# Side-chain swaps in a minibinder for a bacterial HIRAN domain-containing protein

The target, a bacterial HIRAN domain-containing protein or one domain of it: MMSFLSDTLYARIKIDFLKPKMKVKLIKETDNEYDKEAIKVELPGLGTIGYVANSPYTVVGESYSAGRLYDKIGESAKGRILYVMPKGILCELIN

The starting minibinder, 90 residues long: DRAFAEDEYLSFDAFLKKLREELLRKLKEAIKNGGSPQALKEVLMRFFKRFFKALFDEDEEEEVGMNIELELFDDKGNSFSEKFHIVLHQ

The two are predicted to dock like this:
Amino acid sequence: MMSFLSDTLYARIKIDFLKPKMKVKLIKETDNEYDKEAIKVELPGLGTIGYVANSPYTVVGESYSAGRLYDKIGESAKGRILYVMPKGILCELIN
Amino acid sequence: DRAFAEDEYLSFDAFLKKLREELLRKLKEAIKNGGSPQALKEVLMRFFKRFFKALFDEDEEEEVGMNIELELFDDKGNSFSEKFHIVLHQ
């Protein structure tokens, strides 16, 4: 079956990679010309997966918006995934 | 303190593009060596196991299941599609 595929091959991969207890890093993006309060979220060694919500329509429950969190952290902060939800991930800050 | 990170699907897809190129090379090799769905599953398991361990502390529970939807297609209109469930253990 698969031996009929040509050498010019493309792939689409969809994977539920994010899991509770995974480490994340929250990093201020101070040079973001679109949003001066942007806080990106990275998987260690693997790159950016999203941004901390900063709108009343996207902030979940008792979590801090990016604007409220901006002055509470340094240039970066450590986090851990608590829950994976359809719209994103809820993280707890560590330390 | 808690923060909610919006998982922008496009950002996650961009993250996976670099991994996808290396993974595609490994999948092509498996196909040339008499590929089967089980052989592809083993490639996927070995590939993601390396990255999975870096994301947890050493003393965490390390058994996690992942669902993978794989579509392979060529420039001739041929395709292969399969869903895999893999279990990774540290």

The site is broad. The binder's first strand forms backbone hydrogen bonds with target Y51, A53, I89 and C91, while its second strand pairs with the target from Y10 to D16. The binder's two helices and a loop cover nonpolar target residues, including I13, I15, F17, M22, L43 and L46.

All structures here are modeled, so every effect on binding is a prediction rather than a measurement. Each mutant is made from the running best and compared with it.

## Y9F

What happens when binder loop residue Y9 loses its hydroxyl?

Prediction: Computed affinity is about the same, and the starting design remains the running best. Y9 has no consistent target contact, whereas F9 rests against target I49. That added contact, accompanied by small shifts elsewhere, brings no clear advantage.

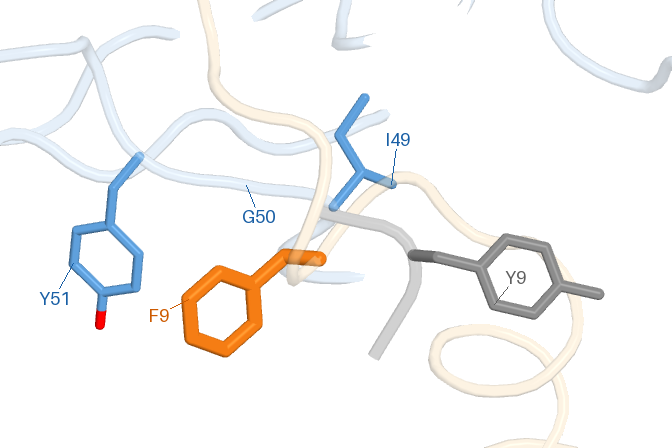
Y9F near target I49, G50 and Y51, with the old binder overlaid on the new pose, the old side chain gray, the new one orange and target residues blue. Only one of the repeated predictions is pictured each time, with dashes for its possible hydrogen bonds; the text goes by what most predictions agree on, which may be fewer bonds.

## E6N and F12Y

How does the binder fare with an amide replacing an acid in its first strand and a hydroxyl added to a ring in its first helix?

Prediction: It is predicted to bind far more tightly and becomes the running best, carrying both swaps forward. N6 keeps the backbone hydrogen bond to target Y51 but gives up the glutamate's contacts with target A53 and T58. The ring at binder position 12 moves from target F17 to L18 and I49. Binder L19 now meets target F17, and binder S11 meets target T48 and I49. The helix may sit better, though neither swap can be credited alone.

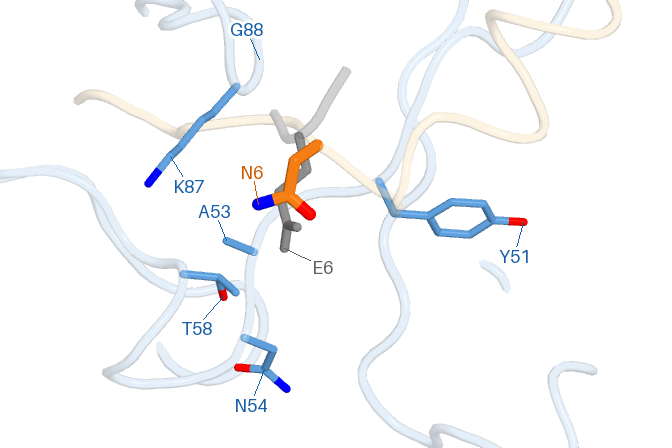
E6N beside target Y51, A53, T58 and K87.

## A3L and F15Y

What follows from enlarging A3 in the binder's first strand and adding a hydroxyl to F15 in its first helix?

Prediction: The calculation strongly disfavors the pair. L3 keeps alanine's contacts with target V52 and C91 and also reaches L26, L69 and L93. However, F15 touches target F17, L43 and L46, while Y15 retains only L46. A hydroxyl may suit that nonpolar patch poorly, or leucine may crowd the strand.

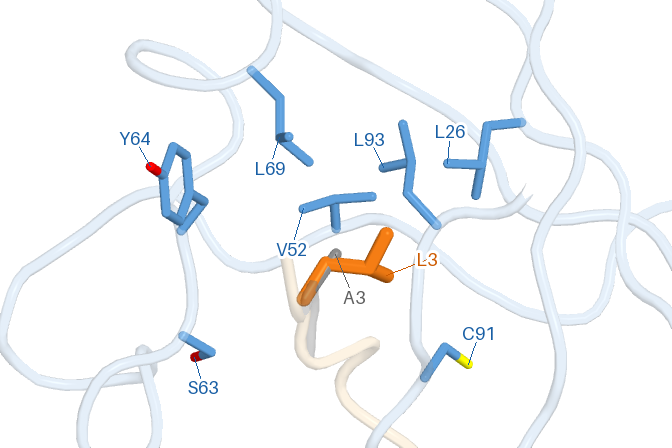
A3L among target L26, V52, L69, C91 and L93.

## D74M and D75Y

What if two aspartates, where the binder's second strand enters a loop, become methionine and tyrosine?

Prediction: Modeled affinity falls sharply, and the binder cannot be placed reliably. In the running best, D74 lies against target F4 and S6 and hydrogen-bonds to the backbone of target L5, while D75 bonds to target S6. Larger, less polar side chains probably cannot reproduce these short links.

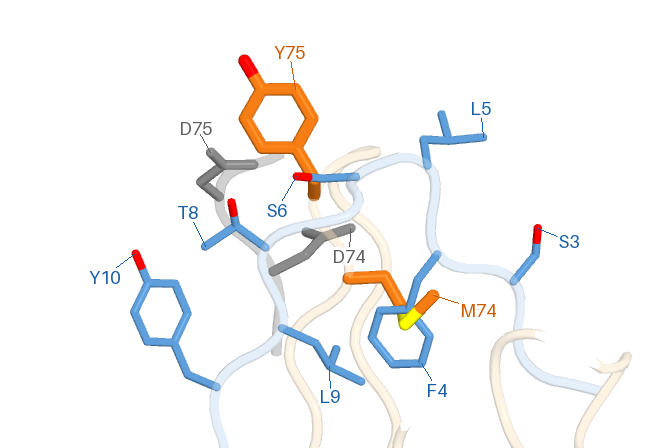
D74M and D75Y, overlaid on the earlier pose, near target F4, L5, S6 and T8.

## D7S

How does serine compare with aspartate in the loop after the binder's first strand?

Prediction: D7S is predicted to destabilize the complex greatly. D7 only grazes target I49 and G50, whereas S7 forms a backbone hydrogen bond with target K87. Meanwhile, binder S11 loses target T48, and binder Y12 loses target L18 and I49. The aspartate may matter through how it positions the helix that follows.

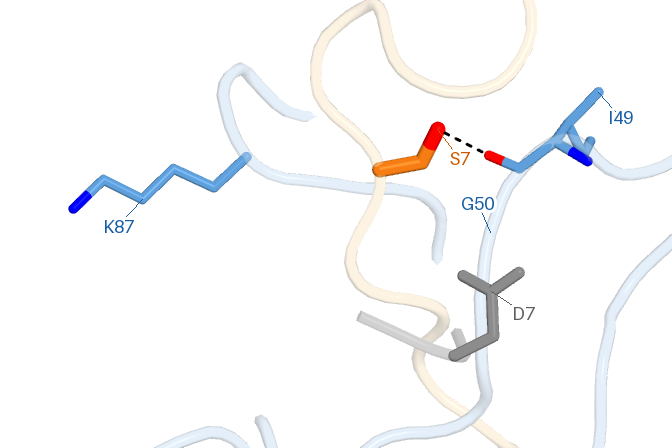
D7S near target I49, G50 and K87, with the old binder overlaid on the new pose.

## D7N

What about asparagine at the same binder position, similar in shape to aspartate but uncharged?

Prediction: This mutant is predicted to bind much more weakly. The residue's faint contacts move from target I49 and G50 to K87 and G88. Binder L19 leaves target F17, and binder D1 loses its salt bridge to target K72. The charge may help set the loop's shape, but the local contacts do not explain so large an effect.

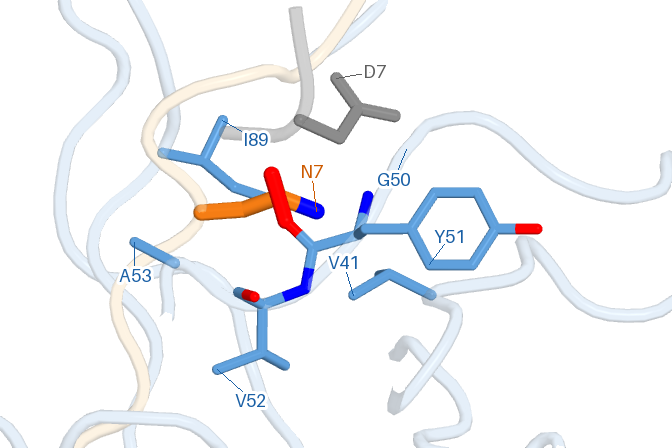
D7N near target G50, Y51, V52 and I89, with the old binder overlaid on the new pose.

## L40P and L55Y

What comes of proline in the binder's second helix together with tyrosine in the loop after it?

Prediction: Computed affinity falls steeply. L40 packs against target M2, which P40 hardly reaches. Y55 keeps leucine's contacts with target M22, K23 and L43 and gains a hydrogen bond to the P44 backbone, but loses F17 and L46. Both the lost packing and proline's tendency to disrupt helices could contribute.

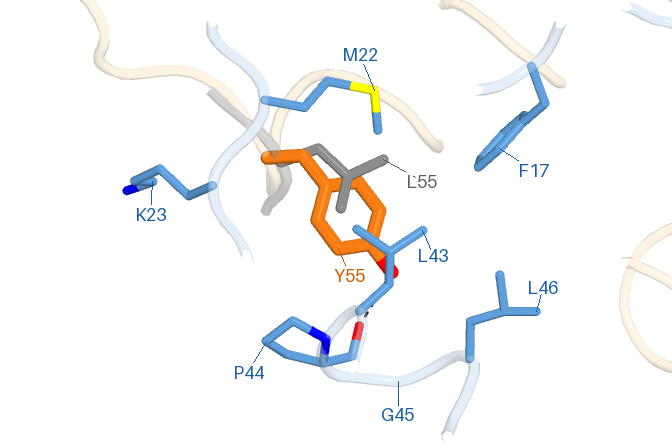
L55Y beside target F17, M22, L43, P44 and L46.

## A5V and L55Q

How does the binder respond to a branched residue in its first strand and a polar one at loop position 55?

Prediction: The combination is heavily disfavored by the calculation. V5 adds target G50 and Y51 to alanine's partners, V41 and I89. Q55 keeps only target M22, losing F17, L43, L46 and the backbone bond to K23. Glutamine looks poorly matched to this greasy surface, although valine's own effect is unknown.

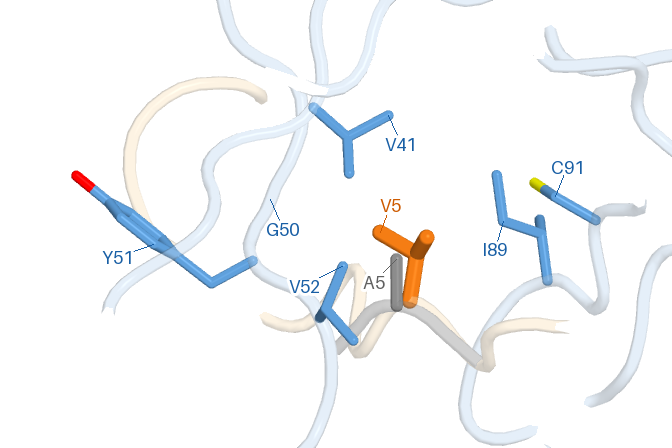
A5V among target V41, G50, Y51 and I89.

## L23A

What is the effect of trimming L23 in the binder's first helix to alanine?

Prediction: The mutant is expected to bind far more weakly, and no dependable bound arrangement emerges. L23 covers target I13, as does binder L70 from the second strand. Alanine is probably too short to fill that space, and the binder's own core may suffer too.

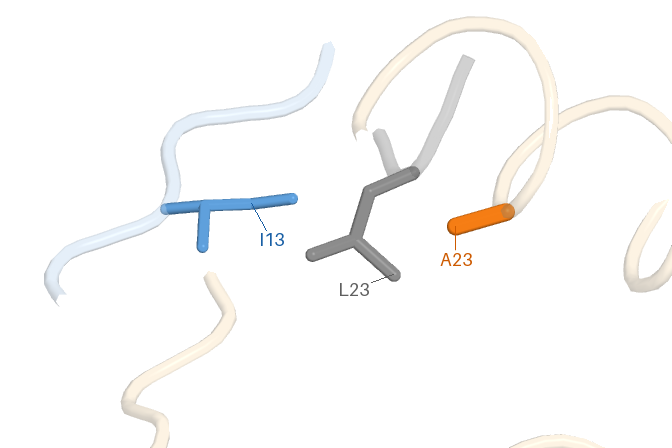
L23A next to target I13.

## N6S

What changes when N6 in the binder's first strand shrinks to serine?

Prediction: Modeled affinity falls, so N6 stays. Both residues make the same backbone hydrogen bond with target Y51. Farther away, binder I31, L72 and D74 lose their packing against target F4, but nothing in the contacts at position 6 accounts for the difference.

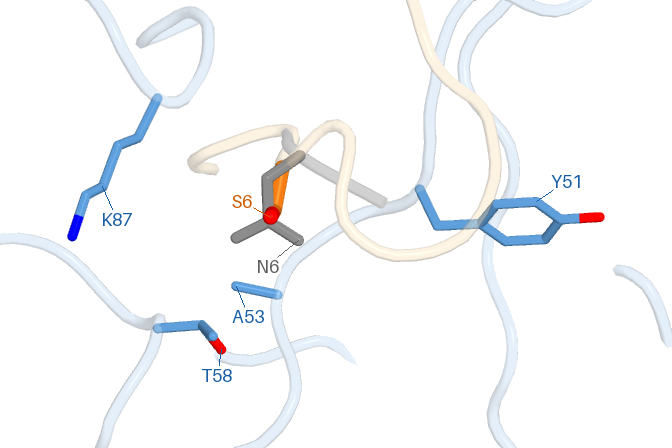
N6S near target Y51, A53, T58 and K87.

## L19V

How does valine compare with leucine at position 19 of the binder's first helix?

Prediction: L19V is predicted to destabilize the complex. Leucine reaches target F17, whereas valine has no lasting target contact. Its shorter reach is a likely cause, and valine is also generally less suited to helices.

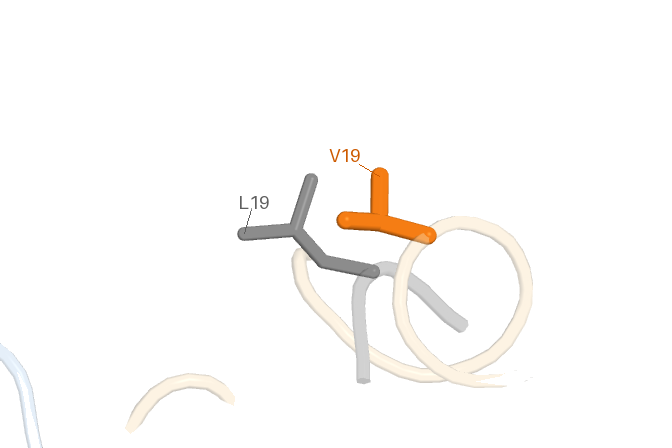
L19V, with the old binder overlaid on the new pose and no target residue close enough to draw.

## F56V

What happens when binder loop residue F56 trades its ring for valine's short branches?

Prediction: Computed affinity falls a long way, and the binder's placement becomes uncertain. F56 lies against target K21 and M22. A broad ring can cover the nonpolar stretches of lysine and methionine, which valine presumably cannot span.

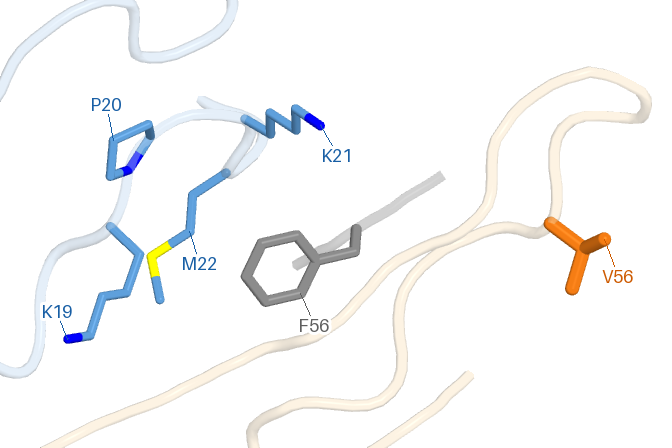
F56V, overlaid on the earlier pose, near target K19, P20, K21 and M22.

## G35Y and D74Y

What do two tyrosines do, one between the binder's helices and one in its second strand?

Prediction: They are predicted to destabilize the complex severely, leaving no trustworthy model of the contacts. Beforehand, G35 just brushes target M1 and M2, and D74 bonds to the backbone of target L5. Both mutants replacing D74 fare badly, hinting that aspartate matters, but each carries another swap. Here, losing glycine could also strain the loop.

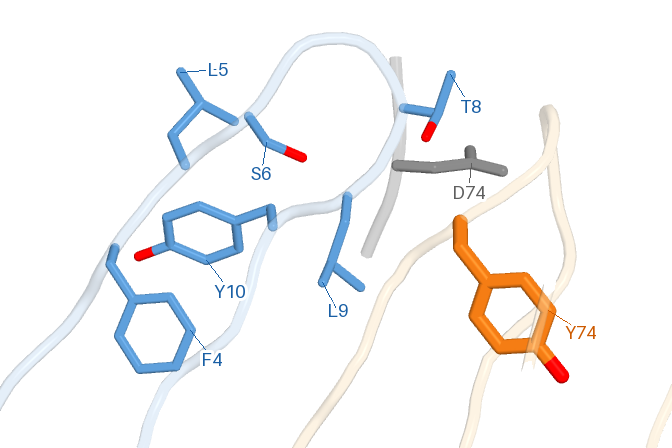
D74Y beside target F4, L5, S6 and Y10.

## D7L and K28L

How does the binder fare with leucines replacing charged residues in its first loop after the opening strand and in its first helix?

Prediction: The calculation disfavors this mutant. Compared with the lightly engaged D7, L7 packs against target L18, I49 and G88 and forms a backbone bond with K87. L28 gives up lysine's contact with target L9 and only skims L5. The extra packing at position 7 does not yield a net gain, and either swap could carry the cost.

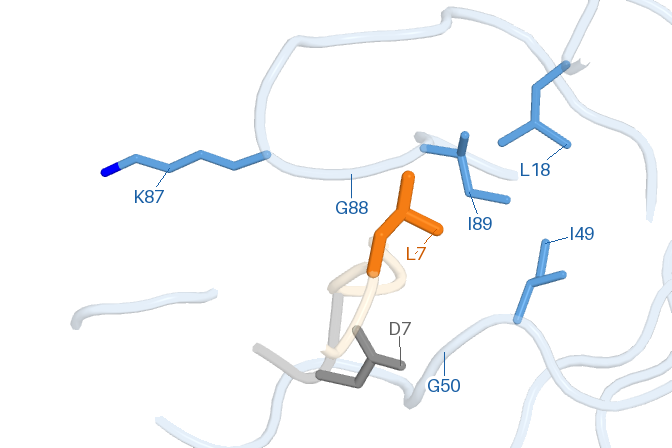
D7L near target L18, I49, K87 and G88, with the old binder overlaid on the new pose.

## F51K

What if F51 in the binder's second helix becomes lysine?

Prediction: Computed affinity rises, and F51K joins E6N and F12Y in the running best. Like the ring, lysine touches target F17 and L46, presumably through its hydrocarbon stem. Binder F52 gains target F17 and M22, and binder L55 gains target P44, although a few contacts elsewhere disappear. The slimmer side chain may let its neighbors settle closer.

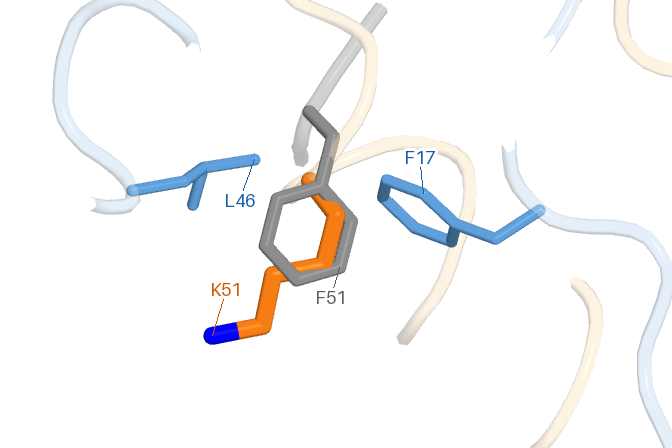
F51K against target F17 and L46.

## L55Q

What does glutamine at binder loop position 55 do as a lone swap?

Prediction: L55Q is predicted to bind far more weakly. Leucine touches target F17, M22, L43, P44 and L46, while glutamine retains only M22, along with a hydrogen bond to the backbone of target K23. With no second swap involved, this supports the inference that the patch needs a nonpolar side chain.

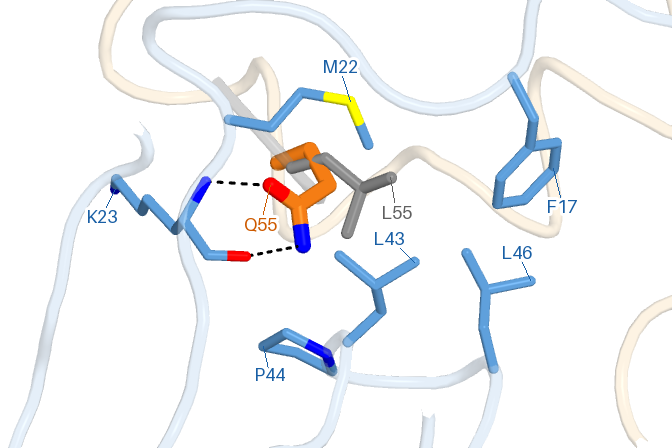
L55Q among target F17, M22, K23, L43, P44 and L46.

## A3G and E60Q

What follows from removing the methyl of A3 in the binder's first strand and the charge of its loop residue E60?

Prediction: Modeled affinity falls. G3 loses alanine's packing against target V52, and its backbone bond switches from target C91 to Y64. Binder D1 also lets go of target Y64, K72 and L93. Binder position 60 only grazes target K21 either way, so a shifted strand is the likelier cause, though the swaps are not separated.

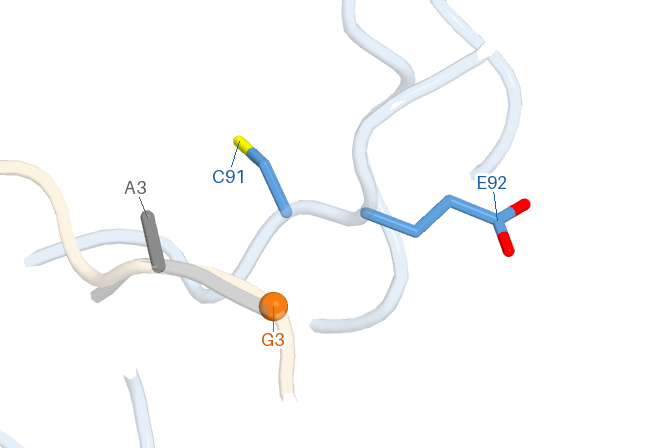
A3G near target C91 and E92, with the old binder overlaid on the new pose.

## A3V

How does valine alone compare with alanine at binder position 3?

Prediction: Computed affinity is essentially unchanged, and the running best keeps A3. Valine preserves the packing against target V52 and the backbone bond with C91, and also reaches target L26. Binder D1 loses its salt bridge to target K72. There seems to be room for a little more bulk, without a clear benefit.

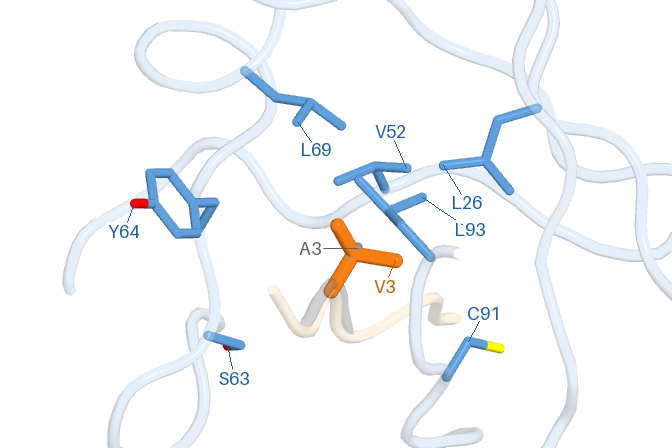
A3V among target L26, V52, L69 and C91.

## A3K and F15R

What happens with positive charges at position 3 of the binder's first strand and position 15 of its first helix?

Prediction: The pair is strongly disfavored by the calculation. K3 leaves target V52 and C91 for L82 and L90, with a backbone bond to target Y64. R15 keeps target L46 and bonds to the T48 backbone, but loses the ring's contacts with F17, L43 and I49. Both nonpolar sites seem ill suited to charge, though their shares of the loss are unknown.

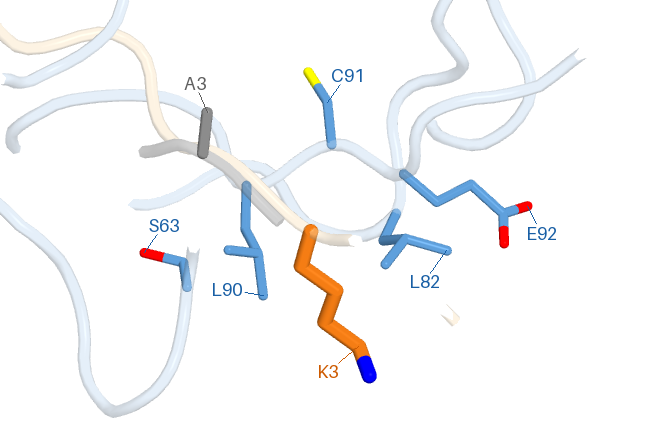
A3K near target S63, L82, L90 and C91, with the old binder overlaid on the new pose.

## The overall best design

The best design carries E6N, F12Y and F51K: DRAFANDEYLSYDAFLKKLREELLRKLKEAIKNGGSPQALKEVLMRFFKRKFKALFDEDEEEEVGMNIELELFDDKGNSFSEKFHIVLHQ

It is predicted to bind far more tightly than the starting design, and its interface is modeled with confidence.

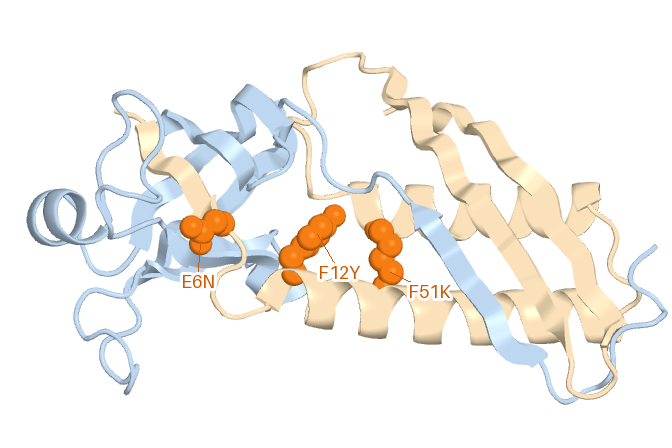
The whole final complex, with the target pale blue, the binder pale orange and the side chains changed by E6N, F12Y and F51K as orange spheres.

## What this target wants from a binder

The predictions favor two binder strands held to the target by backbone hydrogen bonds. In the first, position 3 suits a small nonpolar residue, alanine or valine, and position 6 prefers asparagine to serine. Mutants with glycine, leucine or lysine at position 3 are disfavored, though each includes another swap.

Nonpolar packing appears to carry much of the remaining interface, especially around target F17, M22, L43 and L46. The calculations favor leucine at binder positions 19, 23 and 55 and phenylalanine at 56, with F15 supported only by paired swaps. Binder Y12, introduced together with N6, covers target L18 and I49. At binder position 51, lysine is favored over phenylalanine, so a residue touching this patch need not be wholly nonpolar.

The predictions argue against shortening binder L19, L23 or F56, or making L55 polar. They also favor keeping binder D7, despite its faint contacts, and more tentatively D74 and D75 beside target L5 and S6. Avoid judging a swap by its own new contacts, since several disfavored mutants gain locally while losing contacts elsewhere.